Q: The target is a helix-turn-helix domain-containing protein from Blautia, with this sequence: VYKRQTFHRNFNQYLNDARLNYACHRLENTSDSITNICLDSGFESQRTFNRVFKERYKISPSDYRSTCLKDMLS

The starting nanobody is: QVQLVESVGGLVQPGDSLRLSCAASGPHLFRYILAWFRQVPGKEREFVSHIFVSGYAEYADSVEGRFTISRDSAKRTVYLQMNTLAPEDTAAYYCAAALPSGGSLTDAEDYESWGQGTLVTVSS

A model of the two together, with the target as the first chain:
Amino acid sequence: VYKRQTFHRNFNQYLNDARLNYACHRLENTSDSITNICLDSGFESQRTFNRVFKERYKISPSDYRSTCLKDMLS
Amino acid sequence: QVQLVESVGGLVQPGDSLRLSCAASGPHLFRYILAWFRQVPGKEREFVSHIFVSGYAEYADSVEGRFTISRDSAKRTVYLQMNTLAPEDTAAYYCAAALPSGGSLTDAEDYESWGQGTLVTVSS
Repeated sequence: VYKRQTFHRNFNQYLNDARLNYACHRLENTSDSITNICLDSGFESQRTFNRVFKERYKISPSDYRSTCLKDMLS
Repeated sequence: QVQLVESVGGLVQPGDSLRLSCAASGPHLFRYILAWFRQVPGKEREFVSHIFVSGYAEYADSVEGRFTISRDSAKRTVYLQMNTLAPEDTAAYYCAAALPSGGSLTDAEDYESWGQGTLVTVSS
């Protein structure tokens, strides 16, 4: 069913994928606050950002940043 | 692109344990969900387990309680501990990787990178 589903995902899923890719880039490459990254990524609230991010990555944005730093140093 | 190489599998007896490993390399590996699938000749690849960078893991019903997936970020390796093996576990085992998405990530088509596979045989 699904390589074709990739082309049939609703617009909201694609928008959130783009937002989260941008947020991951900022989390990995800057020390900017989670609040600023949330807003710059296009989320209207940090509550929504944290929920969507955790749903997708199964980890909070702050813990994601900590995991990324630990992986880079190892 | 992420590259994946499975360890050598083996021939074991029913009730035995076996641990598979998969060495992963590539950019931004920590973003990827790592997974194990298996395939019996004549059938589609079947989901076994996957694990997120957080350590959150899910299992197919047929292996839950017997198999454990884990990952070691320092060694860039994902493992599958297989306990209480039975003849029905005989298959080629594949390591796979995908970026997180909104889907369940339990279908082989969800995964973009694959190892070459390793054979596990449980004698009958």

A: Every structure here, and every gain or loss in binding, is a computational estimate rather than a measurement.

Q: Numbering each chain sequentially, if we swap S54P and P100R into the binder, is its predicted hold any different?

A: Binder S54 hydrogen-bonds to the backbone of target K58 and touches I59, while P100 rests against target R56 and Y57. The candidate is predicted to lose hold, with no reliable pose. Proline lacks serine's hydroxyl, and arginine may repel R56.

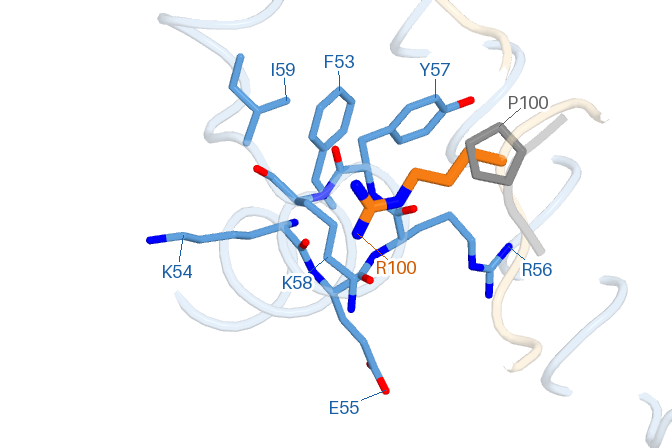
P100R laid onto the earlier pose near R56 and Y57, with the old side chain gray, the new one orange and target residues blue. Dashes in these pictures mark polar contacts in a single prediction; the description keeps to bonds found in a majority of the models.

Q: Assume R31M and Y56E are introduced. Is binding predicted to drop?

A: Binder R31 forms a salt bridge with target E28, and Y56 lies against target K58. Yes, it drops, and the placement becomes uncertain. Methionine cannot keep the bridge, though either substitution could be responsible.

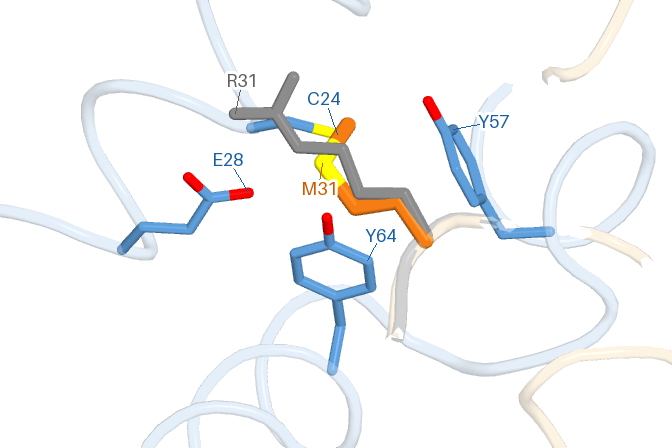
R31M laid onto the earlier pose near target C24 and E28.

Q: With F30K and S54P, would you expect a stronger or weaker binder?

A: Binder F30 contacts target E28, Y64, C68 and D71, and S54 bonds to target K58. Weaker, with no dependable pose. Proline at 54 is a shared suspect with the first candidate.

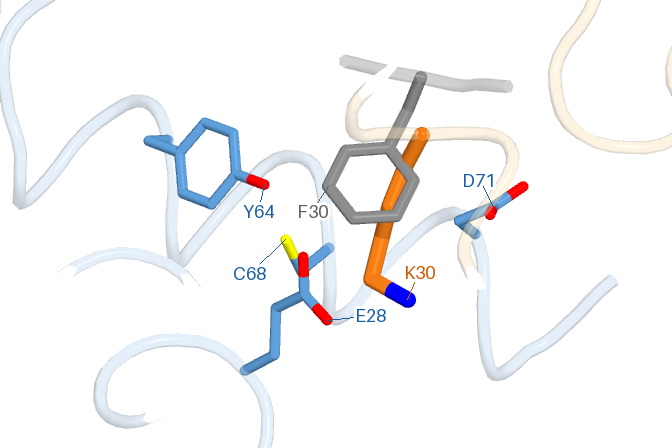
F30K beside target E28, Y64, C68 and D71.

Q: Do F30L and D110Y change the predicted hold?

A: Binder F30 covers that same patch, while D110 has no steady target contact. Yes, this candidate holds on better and becomes the reference. L30 keeps only target C68 and D71, and Y110 makes no lasting contact. Binder R31 gains target C24, and the binder's CDR3 loop trades a backbone bond from S101 to target R56 for one from G102 to target Q13. Leucine may let the loops settle differently, but neither substitution is isolated.

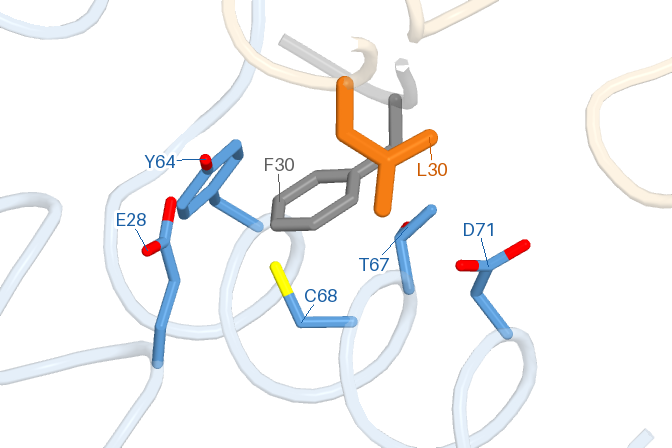
F30L beside target Y64, C68 and D71.

Q: Assume R31F, P100I and G102N are added. Does predicted binding fall?

A: In the reference, R31 bonds to target N21, touches C24 and pairs with E28. Binder P100 meets target R56 and Y57, and G102 bonds to Q13. It falls sharply, leaving no trustworthy pose. Losing arginine's polar bonds is one plausible cause.

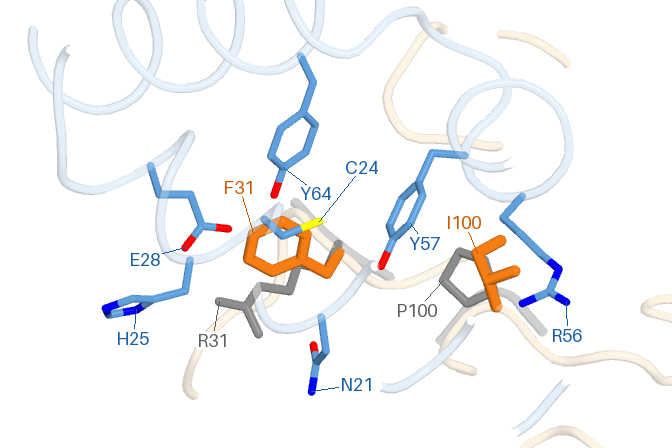
R31F and P100I laid onto the earlier pose near target E28, R56 and Y57.

Q: Is a candidate with V53Y, S101N and G102Y predicted stronger or weaker?

A: Binder V53 grazes target I59, Y64 and T67, S101 brushes target D17 and R56, and G102 bonds to Q13. Much weaker, with no settled placement. Two new rings may crowd the interface.

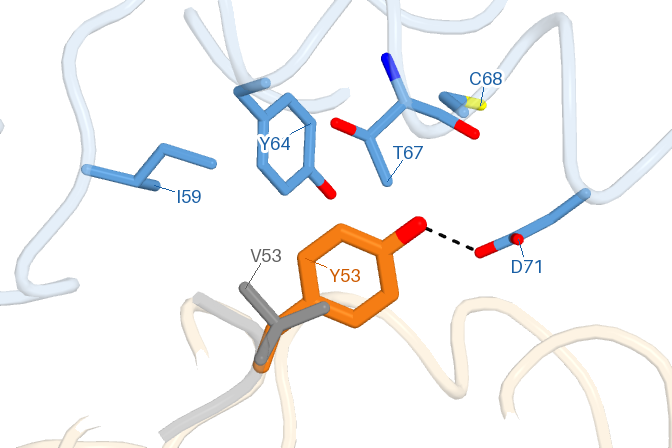
V53Y near target I59, Y64 and T67.

Q: If we swap in R31N and S54A, does the modelled grip change?

A: Binder R31 pairs with target E28, and S54 bonds to target K58. Yes, much of the grip goes, along with any clear pose. The charge and the hydroxyl behind those bonds both disappear, which probably matters.

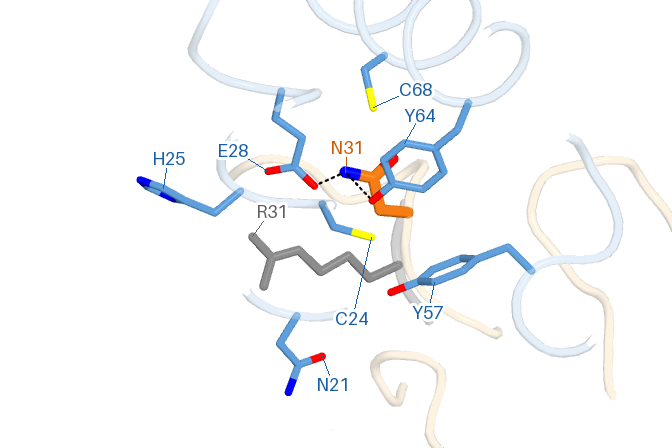
R31N near target N21, C24 and E28.

Q: Suppose G102L and G103R go in. Is binding predicted to drop?

A: Both binder glycines sit by target Q13, the first bonding through its backbone, the second just skimming it. Yes, steeply, and the pose is unresolved. The loop may need glycine's flexibility or small size.

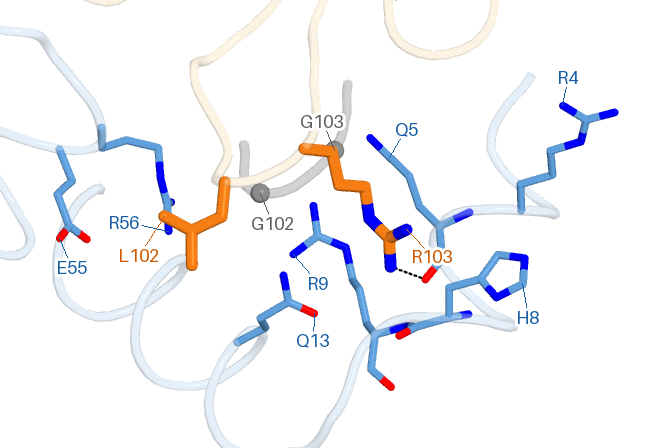
G102L and G103R near target R9, Q13 and R56.

Q: Would you expect R31K with G102V to bind more strongly or weakly?

A: Binder R31 engages target N21, C24 and E28, and G102 reaches Q13. Far more weakly, without a credible pose. Lysine keeps the charge but may miss arginine's bonding geometry, or valine may distort the loop.

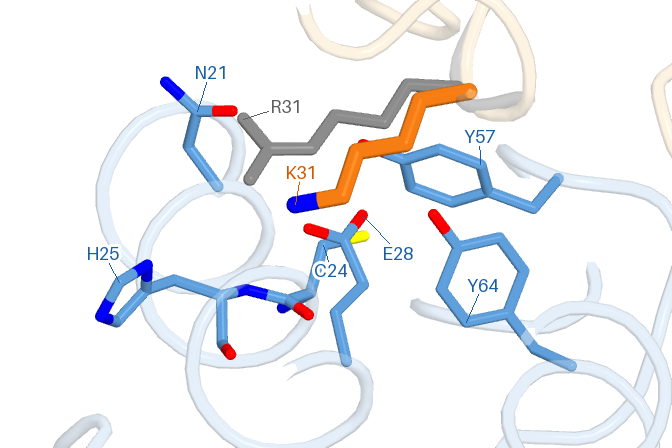
R31K laid onto the earlier pose near target N21, C24 and E28.

Q: Do F52Y, P100Y and G103L alter the predicted hold?

A: Binder F52 nestles against target Y57 and K58, P100 against R56 and Y57, and G103 grazes Q13. Yes, the hold is far poorer and the placement uncertain. Replacing proline and glycine could reshape CDR3.

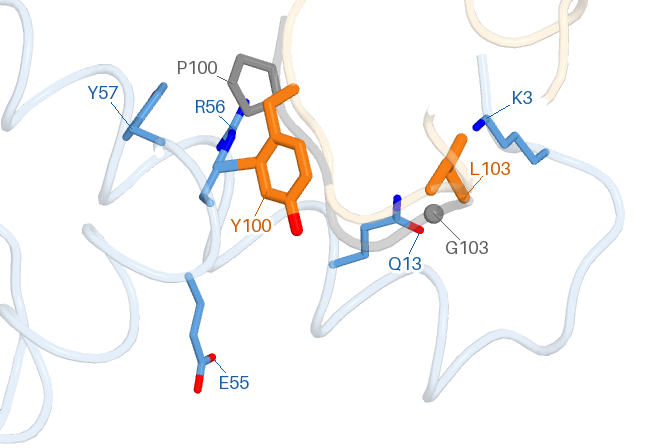
P100Y and G103L near target Q13, R56 and Y57.

Q: Assume L30R and F52N. Does predicted binding decline?

A: Binder L30 touches target C68 and D71, and F52 touches target Y57 and K58. It declines heavily, with no reliable pose. Two hydrophobic contacts turn polar, which likely costs packing.

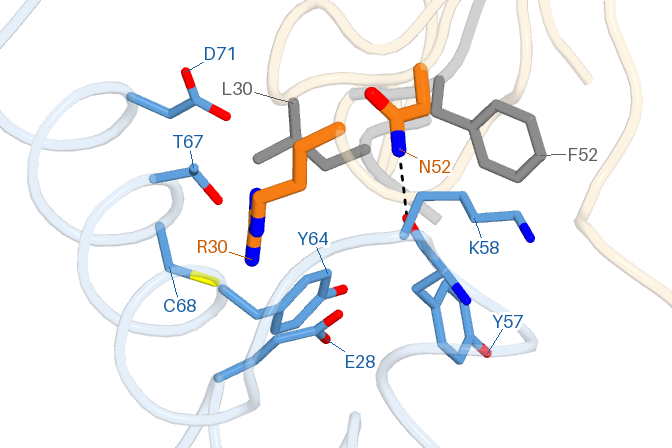
L30R and F52N near target Y57, K58, C68 and D71.

Q: With L30F, F52Y and G102D, is the prediction stronger or weaker?

A: Binder L30 meets target C68 and D71, F52 meets Y57 and K58, and G102 bonds to Q13. Weaker. F30 touches target E28, Y64 and C68, Y52 keeps its position's partners, and binder R31 loses target C24. Binder D102 bonds to target Q13 and forms a salt bridge with R56, but sits near the negative D17, which may offset that gain.

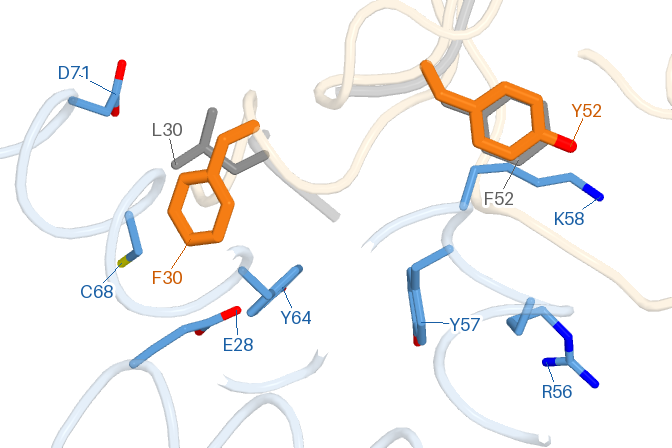
L30F and F52Y near target Y57, K58, Y64 and C68.

Q: If we swap in L30H, V53L and S101I, does the predicted hold differ?

A: Binder L30 touches target C68 and D71, V53 grazes I59, Y64 and T67, and S101 brushes D17 and R56. Yes, it holds on far better, and this becomes the reference. H30 contacts target Y64, C68 and D71, hydrogen-bonding to the last. L53 settles against target Y64 and T67, and I101 against target R9. Binder framework residues S73 and A74 also bond to D71, while G102 releases Q13. Histidine's polar ring and the larger hydrophobic side chains plausibly fit better, though the credit cannot be divided.

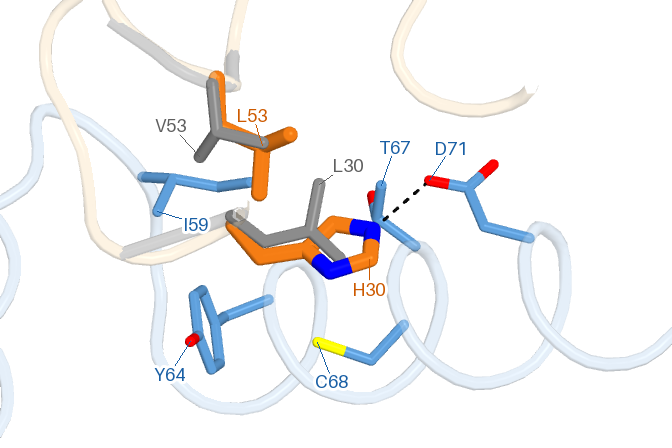
L30H and V53L near target Y64, T67, C68 and D71.

Q: Assume H28K and S104P are introduced. Is binding predicted to drop?

A: Binder H28 only brushes target E28, and S104 has no steady partner. Yes, greatly. K28 gains a salt bridge with target E28, and P104 stays unengaged. Binder H30 shifts from target D71 to E28, and binder S73 loses its D71 bond. The new bridge apparently cannot repay those losses.

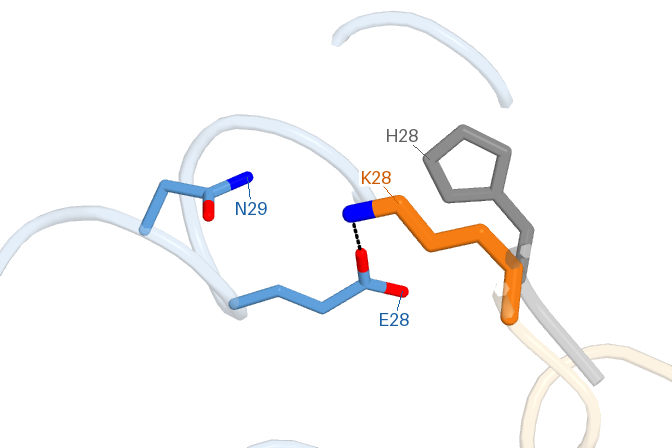
Binder H28K near target E28 and N29.

Q: Would you expect A98I, S104P and L105D to make a stronger or weaker binder?

A: None of these binder positions steadily touches the target. Much weaker, with no dependable pose. Contacts don't explain it, but CDR3's shape may change.

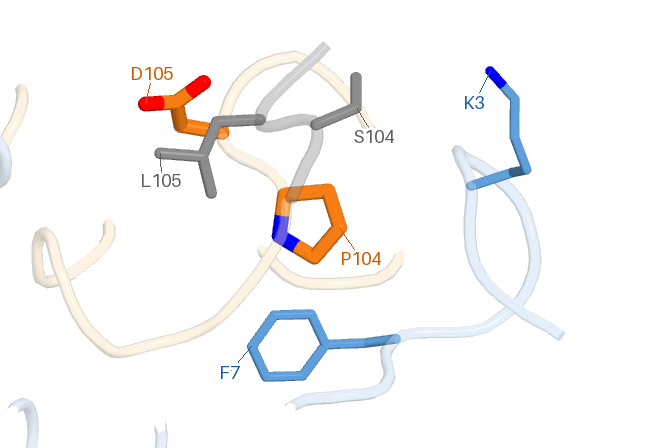
S104P and L105D near target K3 and F7.

Q: Do Y56T and E109T change the modelled hold?

A: Binder Y56 lies against target K58, while E109 has no lasting contact. Yes, it weakens greatly and the placement is unclear. Threonine may be too short to cover lysine's chain.

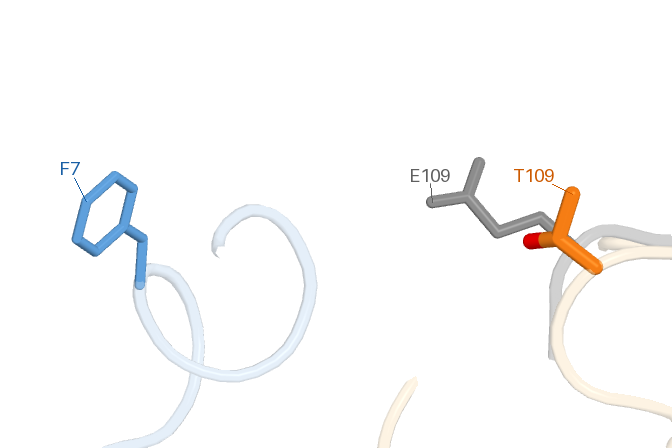
E109T near target F7.

Q: Suppose H28K, A98I and S104P are combined. Does predicted binding fall?

A: Of these binder residues, only H28 even grazes the target, at E28. It falls sharply, with no convincing pose. Every candidate carrying S104P fares badly, hinting at loop strain, though it never appears alone.

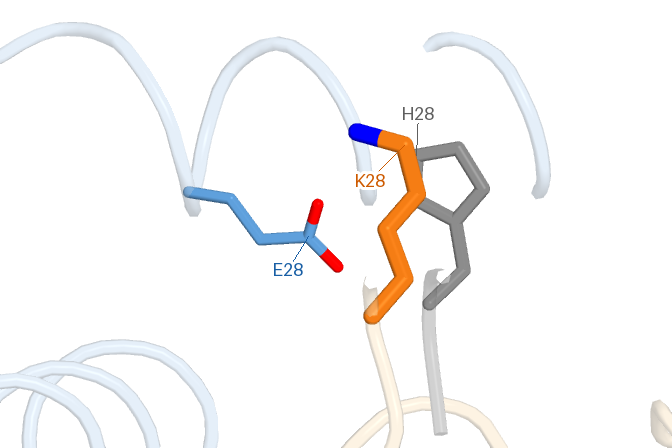
Binder H28K near target E28.

Q: With L53M and Y56W, is the binder predicted stronger or weaker?

A: Binder L53 rests against target Y64 and T67, and Y56 against K58. Much weaker, and the pose shifts. M53 touches target I59 and Y64, W56 keeps K58, and binder G102 gains a backbone bond to target D17. Binder H30 loses Y64, R31 loses C24, and S73 loses D71. The longer or bulkier side chains may push the binder out of register.

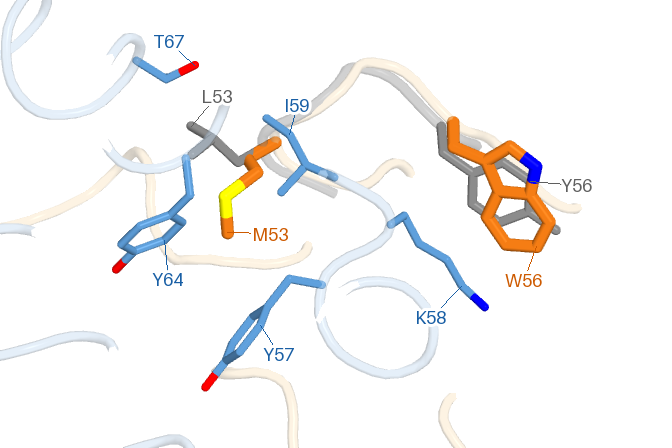
L53M and Y56W near target K58, I59, Y64 and T67.

Q: Which design is best overall?

A: The one carrying F30H, V53L, S101I and D110Y, predicted to bind far better than the start, with a confidently modelled interface: QVQLVESVGGLVQPGDSLRLSCAASGPHLHRYILAWFRQVPGKEREFVSHIFLSGYAEYADSVEGRFTISRDSAKRTVYLQMNTLAPEDTAAYYCAAALPIGGSLTDAEYYESWGQGTLVTVSS

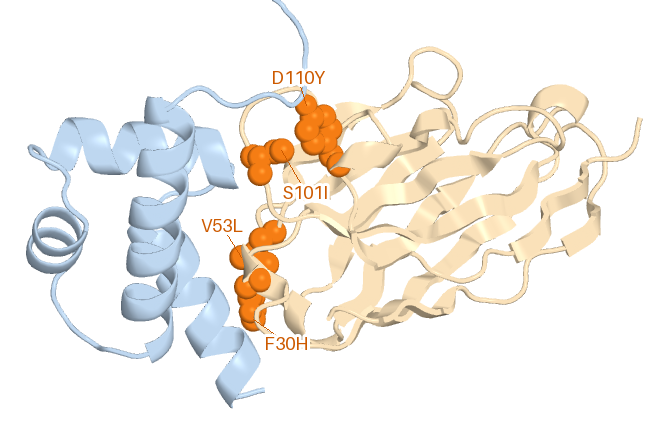
The final complex, with the target pale blue, the binder pale orange and side chains differing from the start as orange spheres.

Q: What does this target want from a binder?

A: The predictions favor histidine at binder position 30, bonding to target D71 alongside binder S73 and A74, and arginine at 31, pairing with target E28. In CDR2, they favor aromatics at 52 and 56 around target K58, leucine at 53 against target Y64 and T67, and serine at 54 for the K58 backbone. In CDR3, they favor proline at 100 against target R56 and Y57, and isoleucine at 101 against target R9.

They disfavor replacing binder R31 or S54, lysine or arginine at 30, bulk at glycines 102 and 103, proline at 104, and new salt bridges gained at the expense of the D71 bonds. Since substitutions always come in groups, each single-position preference remains an inference.